Nanobody variants against a CinA C-terminal domain-containing protein

The target is a CinA C-terminal domain-containing protein from Bacillota.

Target sequence: MIKEIVKICGLSKEEILSKLKVFEGFGVDFSVEENCLDATITMTSDASRDVFETVKSRVYNVFEEEVYSASEGSLEEIAARLLRMNNRTLAVGESLTGGEICSRLTSIAGISANFYEGIVCYNRASKVERLGVPKSVLADYGAVSRETAYAMVKGLCKRPVDIALATTGLAGPTGDEGKPVGLVYIAVGGGEFITVFERRFSGSRNEIRTATSNVALFYLIRYLKGDILRL

Starting nanobody, numbered sequentially along the chain: ELQLVESGGGLVQAGGSLTVSCAASGSLSSYKATGWSRQAPGKERELVAEINRNGLTNYADTVKGRFTISRDNAKNTLYLQMNSLKPEDTAMYYCAAGKVFGFELGAYVYWGQGTQVTVSG

Predicted starting complex, target first:
């Protein structure tokens, strides 16, 4: 029996299972464990290695944008490994995620070589004072905006780091600034290249916070792989 | 189906240098990861070096600073320059192409037949 895993981020269990239906009847069985958009697809088969590798290759093609690992490592373990292997340093700014990204990164032994600073800039004033987010950006666009996420990363990049990652959004239970619960902006970048992602997550307050943390770490992984800026 | 053929292996003295090459039947730049692994007698295959479409590289800690991976897209050829060779570098060296860049052996789906590198001394 062959057994291998693929780890993906950004899709719900229902979306993953729907996409896997096209592989029914090819001698490979699938199971999916998913939590807040972080998922593990387990592939098992009694078929030949050649049949299995053919199906695996096609699974990778279906989930090309979402795959982050072929091994058991967590998002934070993969991110930490890539930071170390590429000799890159990171600063993180968190609003709605409340330190969850920083806590997960610091759970990895040896991370201090690559993780410079994490800041929970939860209040508008803190974003101004700690990250240099312009008051006009907050006034014109609000704390939950593409412009604020960009400015947070730009402020983090004033640290002696190669990469910055920032999150801001509405975890609920109510909306704010005329914006819906689950609206989140995640920004990642270094130097002159900053990319901002807009997402709409569903679920409880804690589910939105954890989905944001998972997807932010996934975007950091993609950035470290060079997937975001030059595709 | 992508075919990979390694060459350039041989016997070399400890402290010496050697370059191994991998000729591909198709475009190496169409894969997210291309790289080299090795397998010593009685040991499991391990990744040594990889390079992505954009030229980013990863290396095993045991070879970092001594080995350099490079790719010639015009010739569809992958190279591994090995310097300061040690007896523990003795292994069969395999070229591979894969779907995920991130130094994960299981993500590699096309493999060559290998070229033997033997470091004496």
């Amino acid at each position: 029996m062959i057994k291998e895993i693929v780890k993906i981020c950004g899709l719900s269990k229902e979306e993953i299972l729907s996409k896997l239906k096209v592989f029914e009847g090819f001698g490979v069985d699938f199971s999916v464990e998913e939590n807040c958009l972080d998922a593990t697809i387990t592939m098992t088969s009694d078929a030949s290695r050649d049949v299995f590798e053919t199906v695996k290759s096609r699974v990778y093609n279906v989930f090309e944008e979402e795959v982050y690992s072929a091994s058991e490592g967590s998002l934070e373990e993969i991110a930490a490994r890539l930071l170390r292997m590429n000799n890159r340093t990171l600063a993180v700014g968190e609003s709605l995620t409340g330190g969850e990204i920083c806590s997960r990164l610091t759970s990895i032994a040896g991370i201090s070589a690559n993780f410079y600073e994490g800041i929970v800039c939860y209040n508008r004033a803190s974003k101004v004072e700690r990250l240099g987010v312009p008051k006009s950006v907050l006034a014109d666009y609000g704390a939950v905006s593409r412009e604020t996420a960009y400015a947070m990363v730009k402020g983090l990049c004033k640290r002696p780091v190669d990469i910055a990652l920032a999150t801001t959004g509405l975890a609920g239970p109510t909306g704010d600034e005329g914006k819906p619960v689950g609206l989140v902006y995640i920004a990642v970048g270094g130097g002159e290249f900053i990319t901002v992602f807009e997402r709409r997550f569903s679920g409880s307050r804690n589910e939105i916070r954890t989905a944001t943390s998972n997807v932010a770490l996934f975007y950091l992984i993609r950035y470290l792989k060079g997937d975001i800026l030059r595709l | 189906e992508l075919q990979l053929v390694e060459s350039g292996g041989g016997l070399v003295q400890a402290g010496g240098s050697l370059t191994v090459s991998c000729a591909a039947s198709g475009s190496l730049s169409s894969y997210k990861a291309t790289g080299w692994s090795r397998q010593a007698p009685g040991k499991e295959r391990e990744l040594v070096a990889e390079i992505n479409r954009n030229g980013l590289t990863n290396y095993a800690d045991t070879v970092k600073g001594r080995f350099t991976i490079s790719r010639d897209n015009a010739k569809n050829t992958l190279y591994l320059q090995m310097n300061s060779l040690k007896p523990e570098d003795t292994a069969m060296y395999y070229c591979a192409a894969g779907k995920v860049f991130g130094f994960e052996l299981g993500a590699y789906v096309y493999w060559g037949q290998g070229t033997q590198v033997t470091v004496s001394g």

All structures and changes in binding are computational predictions, and none is confirmed by measurement.

1. Problem: If F to N at position 103, in the binder's CDR3 loop, were adopted, would it be worth keeping? Solution: No, predicted binding declines. F103 rests against the target's M85, whereas the variant cannot be placed reliably on the target. An aromatic ring suits the nonpolar side chain of methionine, and a small polar amide is probably a poor replacement.

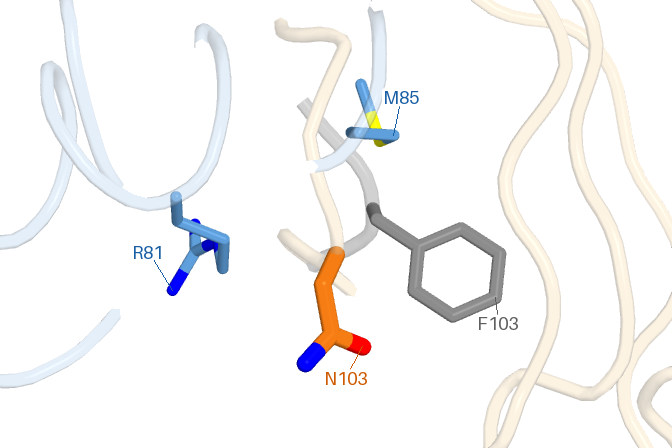
F to N at position 103 near target R81 and M85, with the old side chain gray, the new one orange and target residues blue. In every panel, a dashed line is a polar contact in that particular model; the text goes by what most predictions agree on, which may be fewer bonds.

2. Problem: What happens to binding with L to G at position 56, in CDR2? Solution: It is predicted to fall sharply. L56 only grazes the target's L224, K225 and G226, yet without it the model finds no convincing bound arrangement. Glycine removes the side chain and frees the backbone, so leucine may be helping to hold the loop in shape.

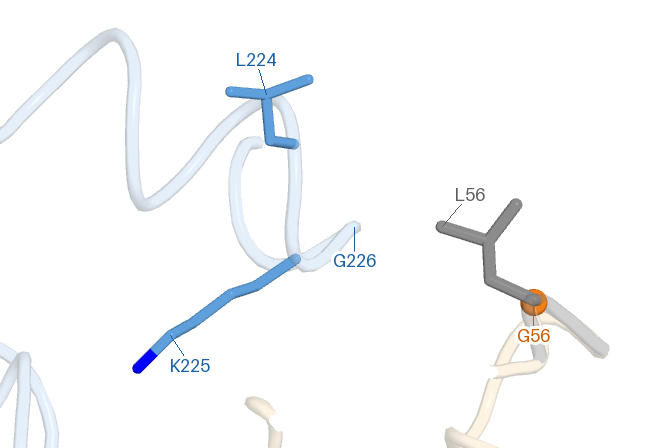
L to G at position 56, beside target L224, K225 and G226.

3. Problem: True or false: Y to F at position 59, in CDR2, would boost predicted affinity. Solution: False; it stays about level. Either ring just brushes the target's M85, suggesting that the tyrosine hydroxyl contributes little. The binder's E104 gains a hydrogen bond to target S71 without evident benefit, and Y59 stays.

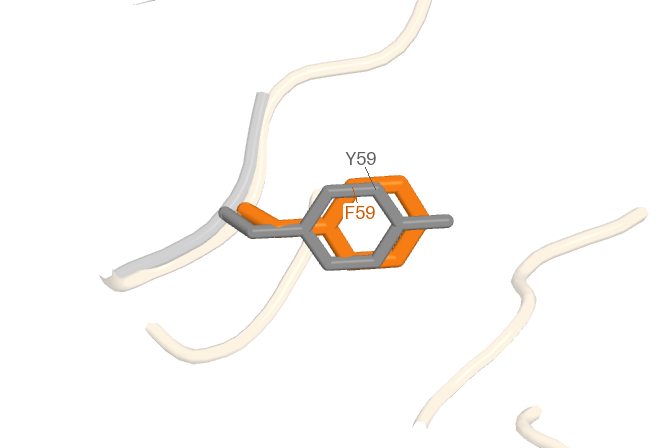
Y to F at position 59, with no target residue close enough to be drawn.

4. Problem: Would V to Y at position 109, in CDR3, be worth keeping? Solution: Not especially; computed binding barely changes. V109 lightly touches the target's E53 and K56. The larger tyrosine also reaches target S57 but makes no firm contact, as might be expected at the rim of an interface. The bond from binder E104 to target S71 appears again, and the starting sequence remains the best design so far.

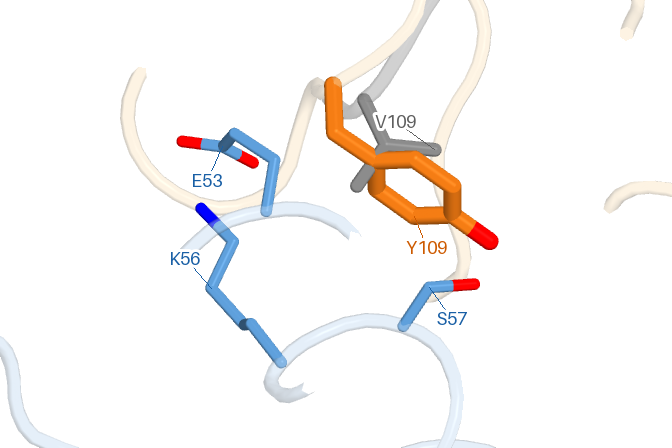
V to Y at position 109, beside target E53, K56 and S57.

5. Problem: What happens to binding with E to L at position 104, in CDR3? Solution: It is predicted to drop steeply. E104 lies against S69 and A70 in a target loop, hydrogen bonds to S69 and the A70 backbone, and forms a salt bridge with target R81. A leucine side chain can supply none of these polar interactions, which may be why the variant has no dependable modelled position.

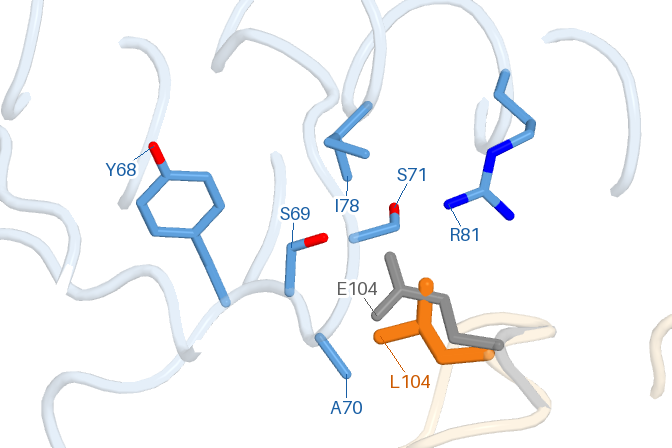
E to L at position 104, laid onto the earlier design's pose, with target Y68, S69, A70, S71, I78 and R81.

6. Problem: True or false: E to T at position 104 would raise predicted affinity. Solution: False; it goes down a long way, and the placement of the binder is again uncertain. Threonine can form hydrogen bonds, but it is short, branched and uncharged. Polarity alone seems insufficient beside this target loop.

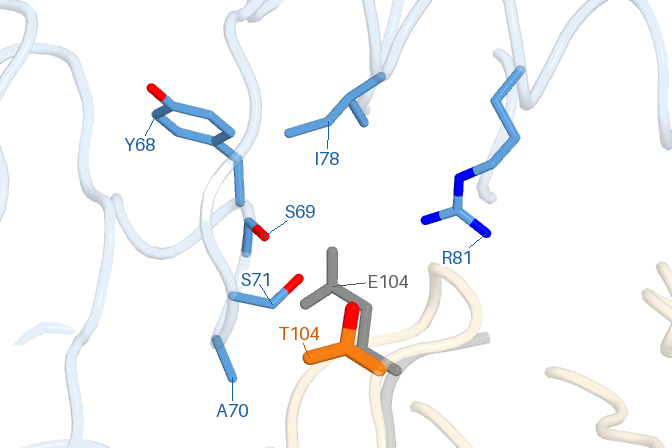
E to T at position 104, with target Y68, S69, A70, S71, I78 and R81.

7. Problem: If F to I at position 101, in CDR3, were adopted, would it be worth keeping? Solution: No, predicted binding declines greatly. F101 lies against the target's K225 and hydrogen bonds to it through its own backbone. The variant gives no trustworthy complex to inspect, but a flat ring plausibly covers the lysine's long carbon chain better than branched isoleucine does.

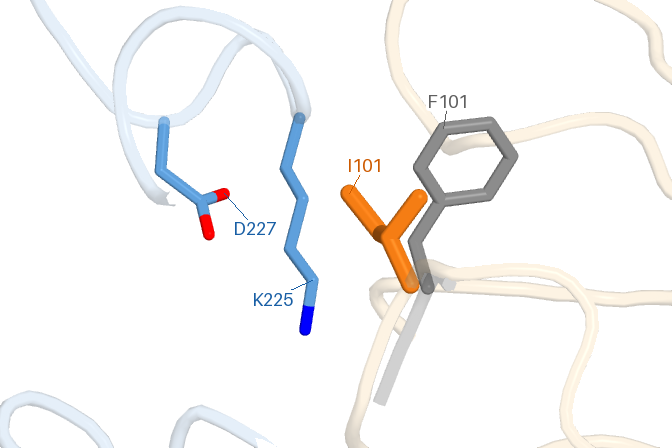
F to I at position 101, beside target K225 and D227.

8. Problem: What happens to binding with A to E at position 107, in CDR3? Solution: It is expected to go down. A107 makes only glancing contact with the target's Y60 and A70, and the model cannot settle where the variant sits. There may be too little room here for a long, charged side chain.

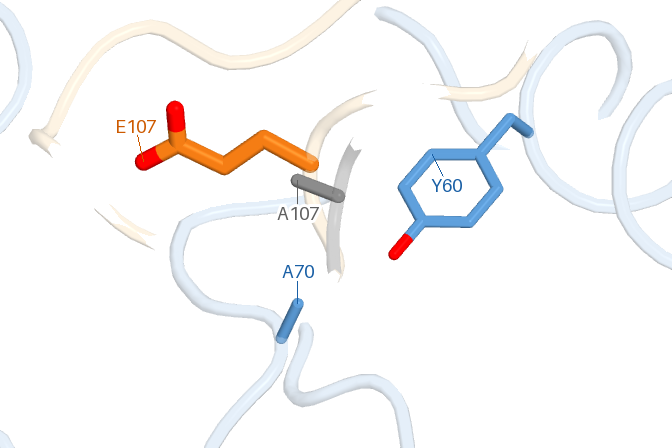
A to E at position 107, beside target Y60 and A70.

9. Problem: True or false: L to I at position 56, in CDR2, would boost predicted affinity. Solution: True, it rises greatly. Where leucine skims target residues L224 to G226, isoleucine packs against K225. The binder's nearby N54 also gains contact with target G226 and hydrogen bonds to D227 and the K225 backbone. Isoleucine branches closer to the backbone, which may seat this part of CDR2 more snugly. This variant becomes the best design so far.

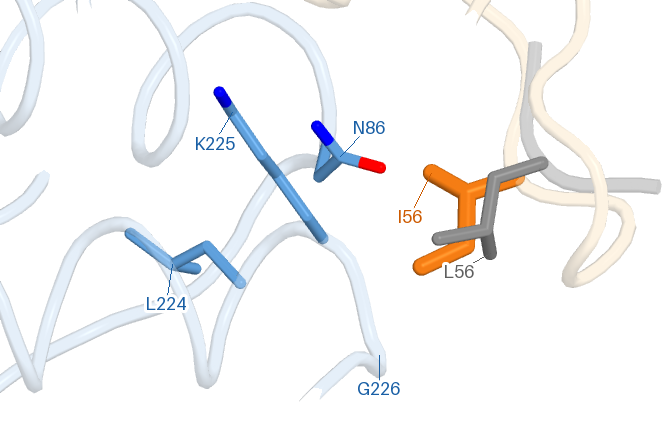
L to I at position 56, beside target N86, L224, K225 and G226.

10. Problem: Would G to N at position 106, in CDR3, be worth adding to the best design so far? Solution: Yes, predicted binding improves. The backbone of G106 hydrogen bonds to the target's K56, while N106 gives up that bond and only brushes target A70. These contacts do not explain the gain. N106 is carried forward with I56.

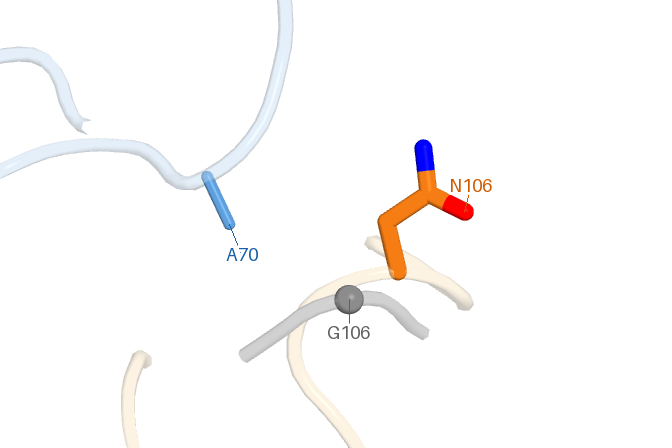
G to N at position 106, beside target A70.

11. Problem: What happens to binding with E to D at position 104, in CDR3? Solution: It is predicted to go up. D104 loses glutamate's contacts with target S69 and its salt bridge with R81. It keeps the hydrogen bonds to target S71 and the A70 backbone, adds one to the S71 backbone and nestles against A70. The binder's N106 now also packs against A70 and hydrogen bonds to S71. The shorter acid appears to fit this loop well enough to outweigh the lost salt bridge. D104 joins I56 and N106 in the best design so far.

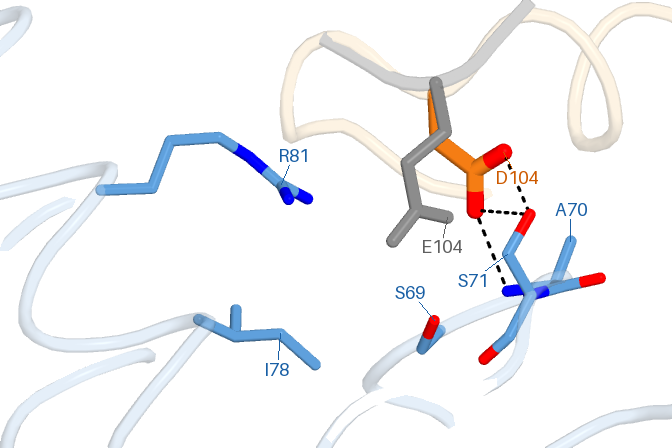
E to D at position 104, with target S69, A70, S71, I78 and R81.

12. Problem: True or false: I to T at position 56, in CDR2, would strengthen predicted binding. Solution: False; it weakens greatly. Packing against target K225 gives way to faint contacts with N86, L224, K225 and G226, and the binder's N54 loses the interactions it gained with isoleucine. Threonine also branches near the backbone but is smaller and polar, so branching alone is apparently not enough.

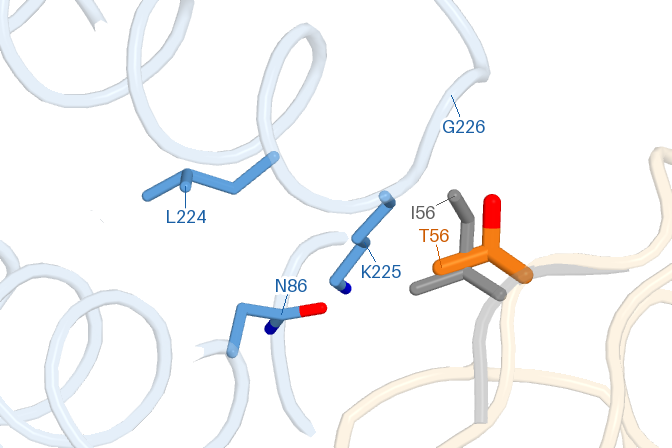
I to T at position 56, beside target N86, L224, K225 and G226.

13. Problem: If I to M at position 56 were adopted, would it be worth keeping? Solution: No, modelled binding declines steeply. Methionine packs against target L224 as well as K225, yet the binder's N54 loses the same interactions as it does with threonine. This suggests that positioning N54 matters more than adding nonpolar contact at position 56.

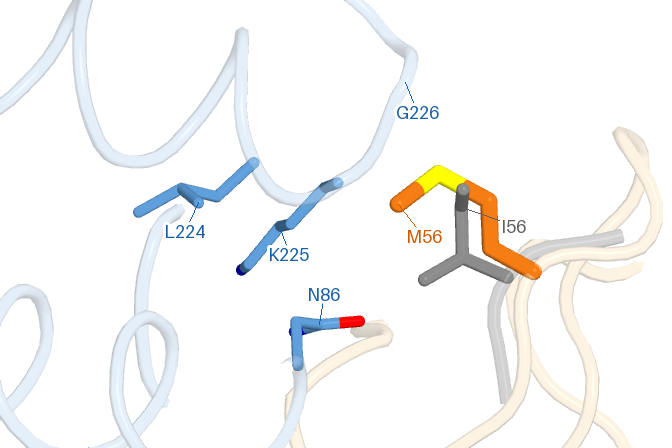
I to M at position 56, beside target N86, L224, K225 and G226.

14. Problem: What happens to binding with N to D at position 54, in CDR2? Solution: It is predicted to fall sharply. N54 sits against target G226 and hydrogen bonds to D227 and the backbones of K225 and G226, whereas D54 scarcely reaches G226 and R230. Packing is also lost between binder I56 and target K225, and between binder V100 and target S69. Aspartate lacks the amide's hydrogen bond donor, and its charge is probably repelled by target D227.

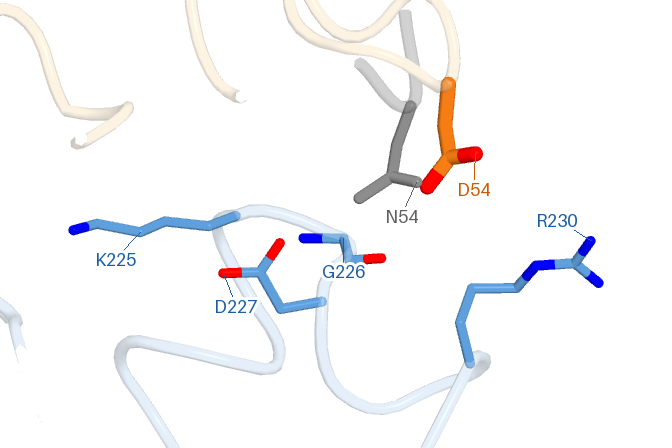
N to D at position 54, beside target K225, G226, D227 and R230.

The best design overall is variant 11, which combines L to I at position 56, E to D at position 104 and G to N at position 106. It is predicted to bind far better than the starting nanobody, and its interface is modelled with confidence.

Final sequence: ELQLVESGGGLVQAGGSLTVSCAASGSLSSYKATGWSRQAPGKERELVAEINRNGITNYADTVKGRFTISRDNAKNTLYLQMNSLKPEDTAMYYCAAGKVFGFDLNAYVYWGQGTQVTVSG

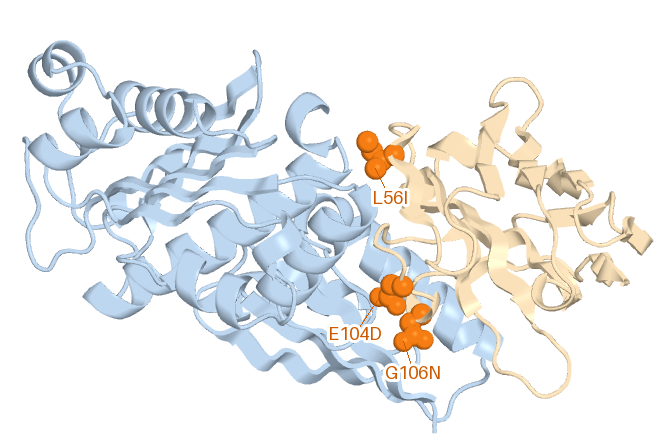
The whole final complex, with the target pale blue, the binder pale orange and the side chains that differ from the start as orange spheres.

In CDR2, the predictions favor a neutral amide at position 54 to hydrogen bond with the target's K225 to D227 stretch, supported by isoleucine at position 56. Leucine, methionine, threonine and glycine all fare much worse at 56, which points to a need for nonpolar bulk branched close to the backbone.

In CDR3, they favor aromatic rings at positions 101 and 103, against target K225 and M85 respectively. Beside the target's A70 and S71 they favor asparagine at 106 and an acid at 104, with aspartate ahead of glutamate when N106 is present. The binder's V100 also packs against target Y60 and V67 to S69, although no variant tests it.

The predictions argue against leucine or threonine at 104, an acid at 54 or 107, isoleucine at 101 and asparagine at 103. The substitutions tried at 59 and 109 make little difference, but light contact does not always make a position safe to change, as 56 and 107 show.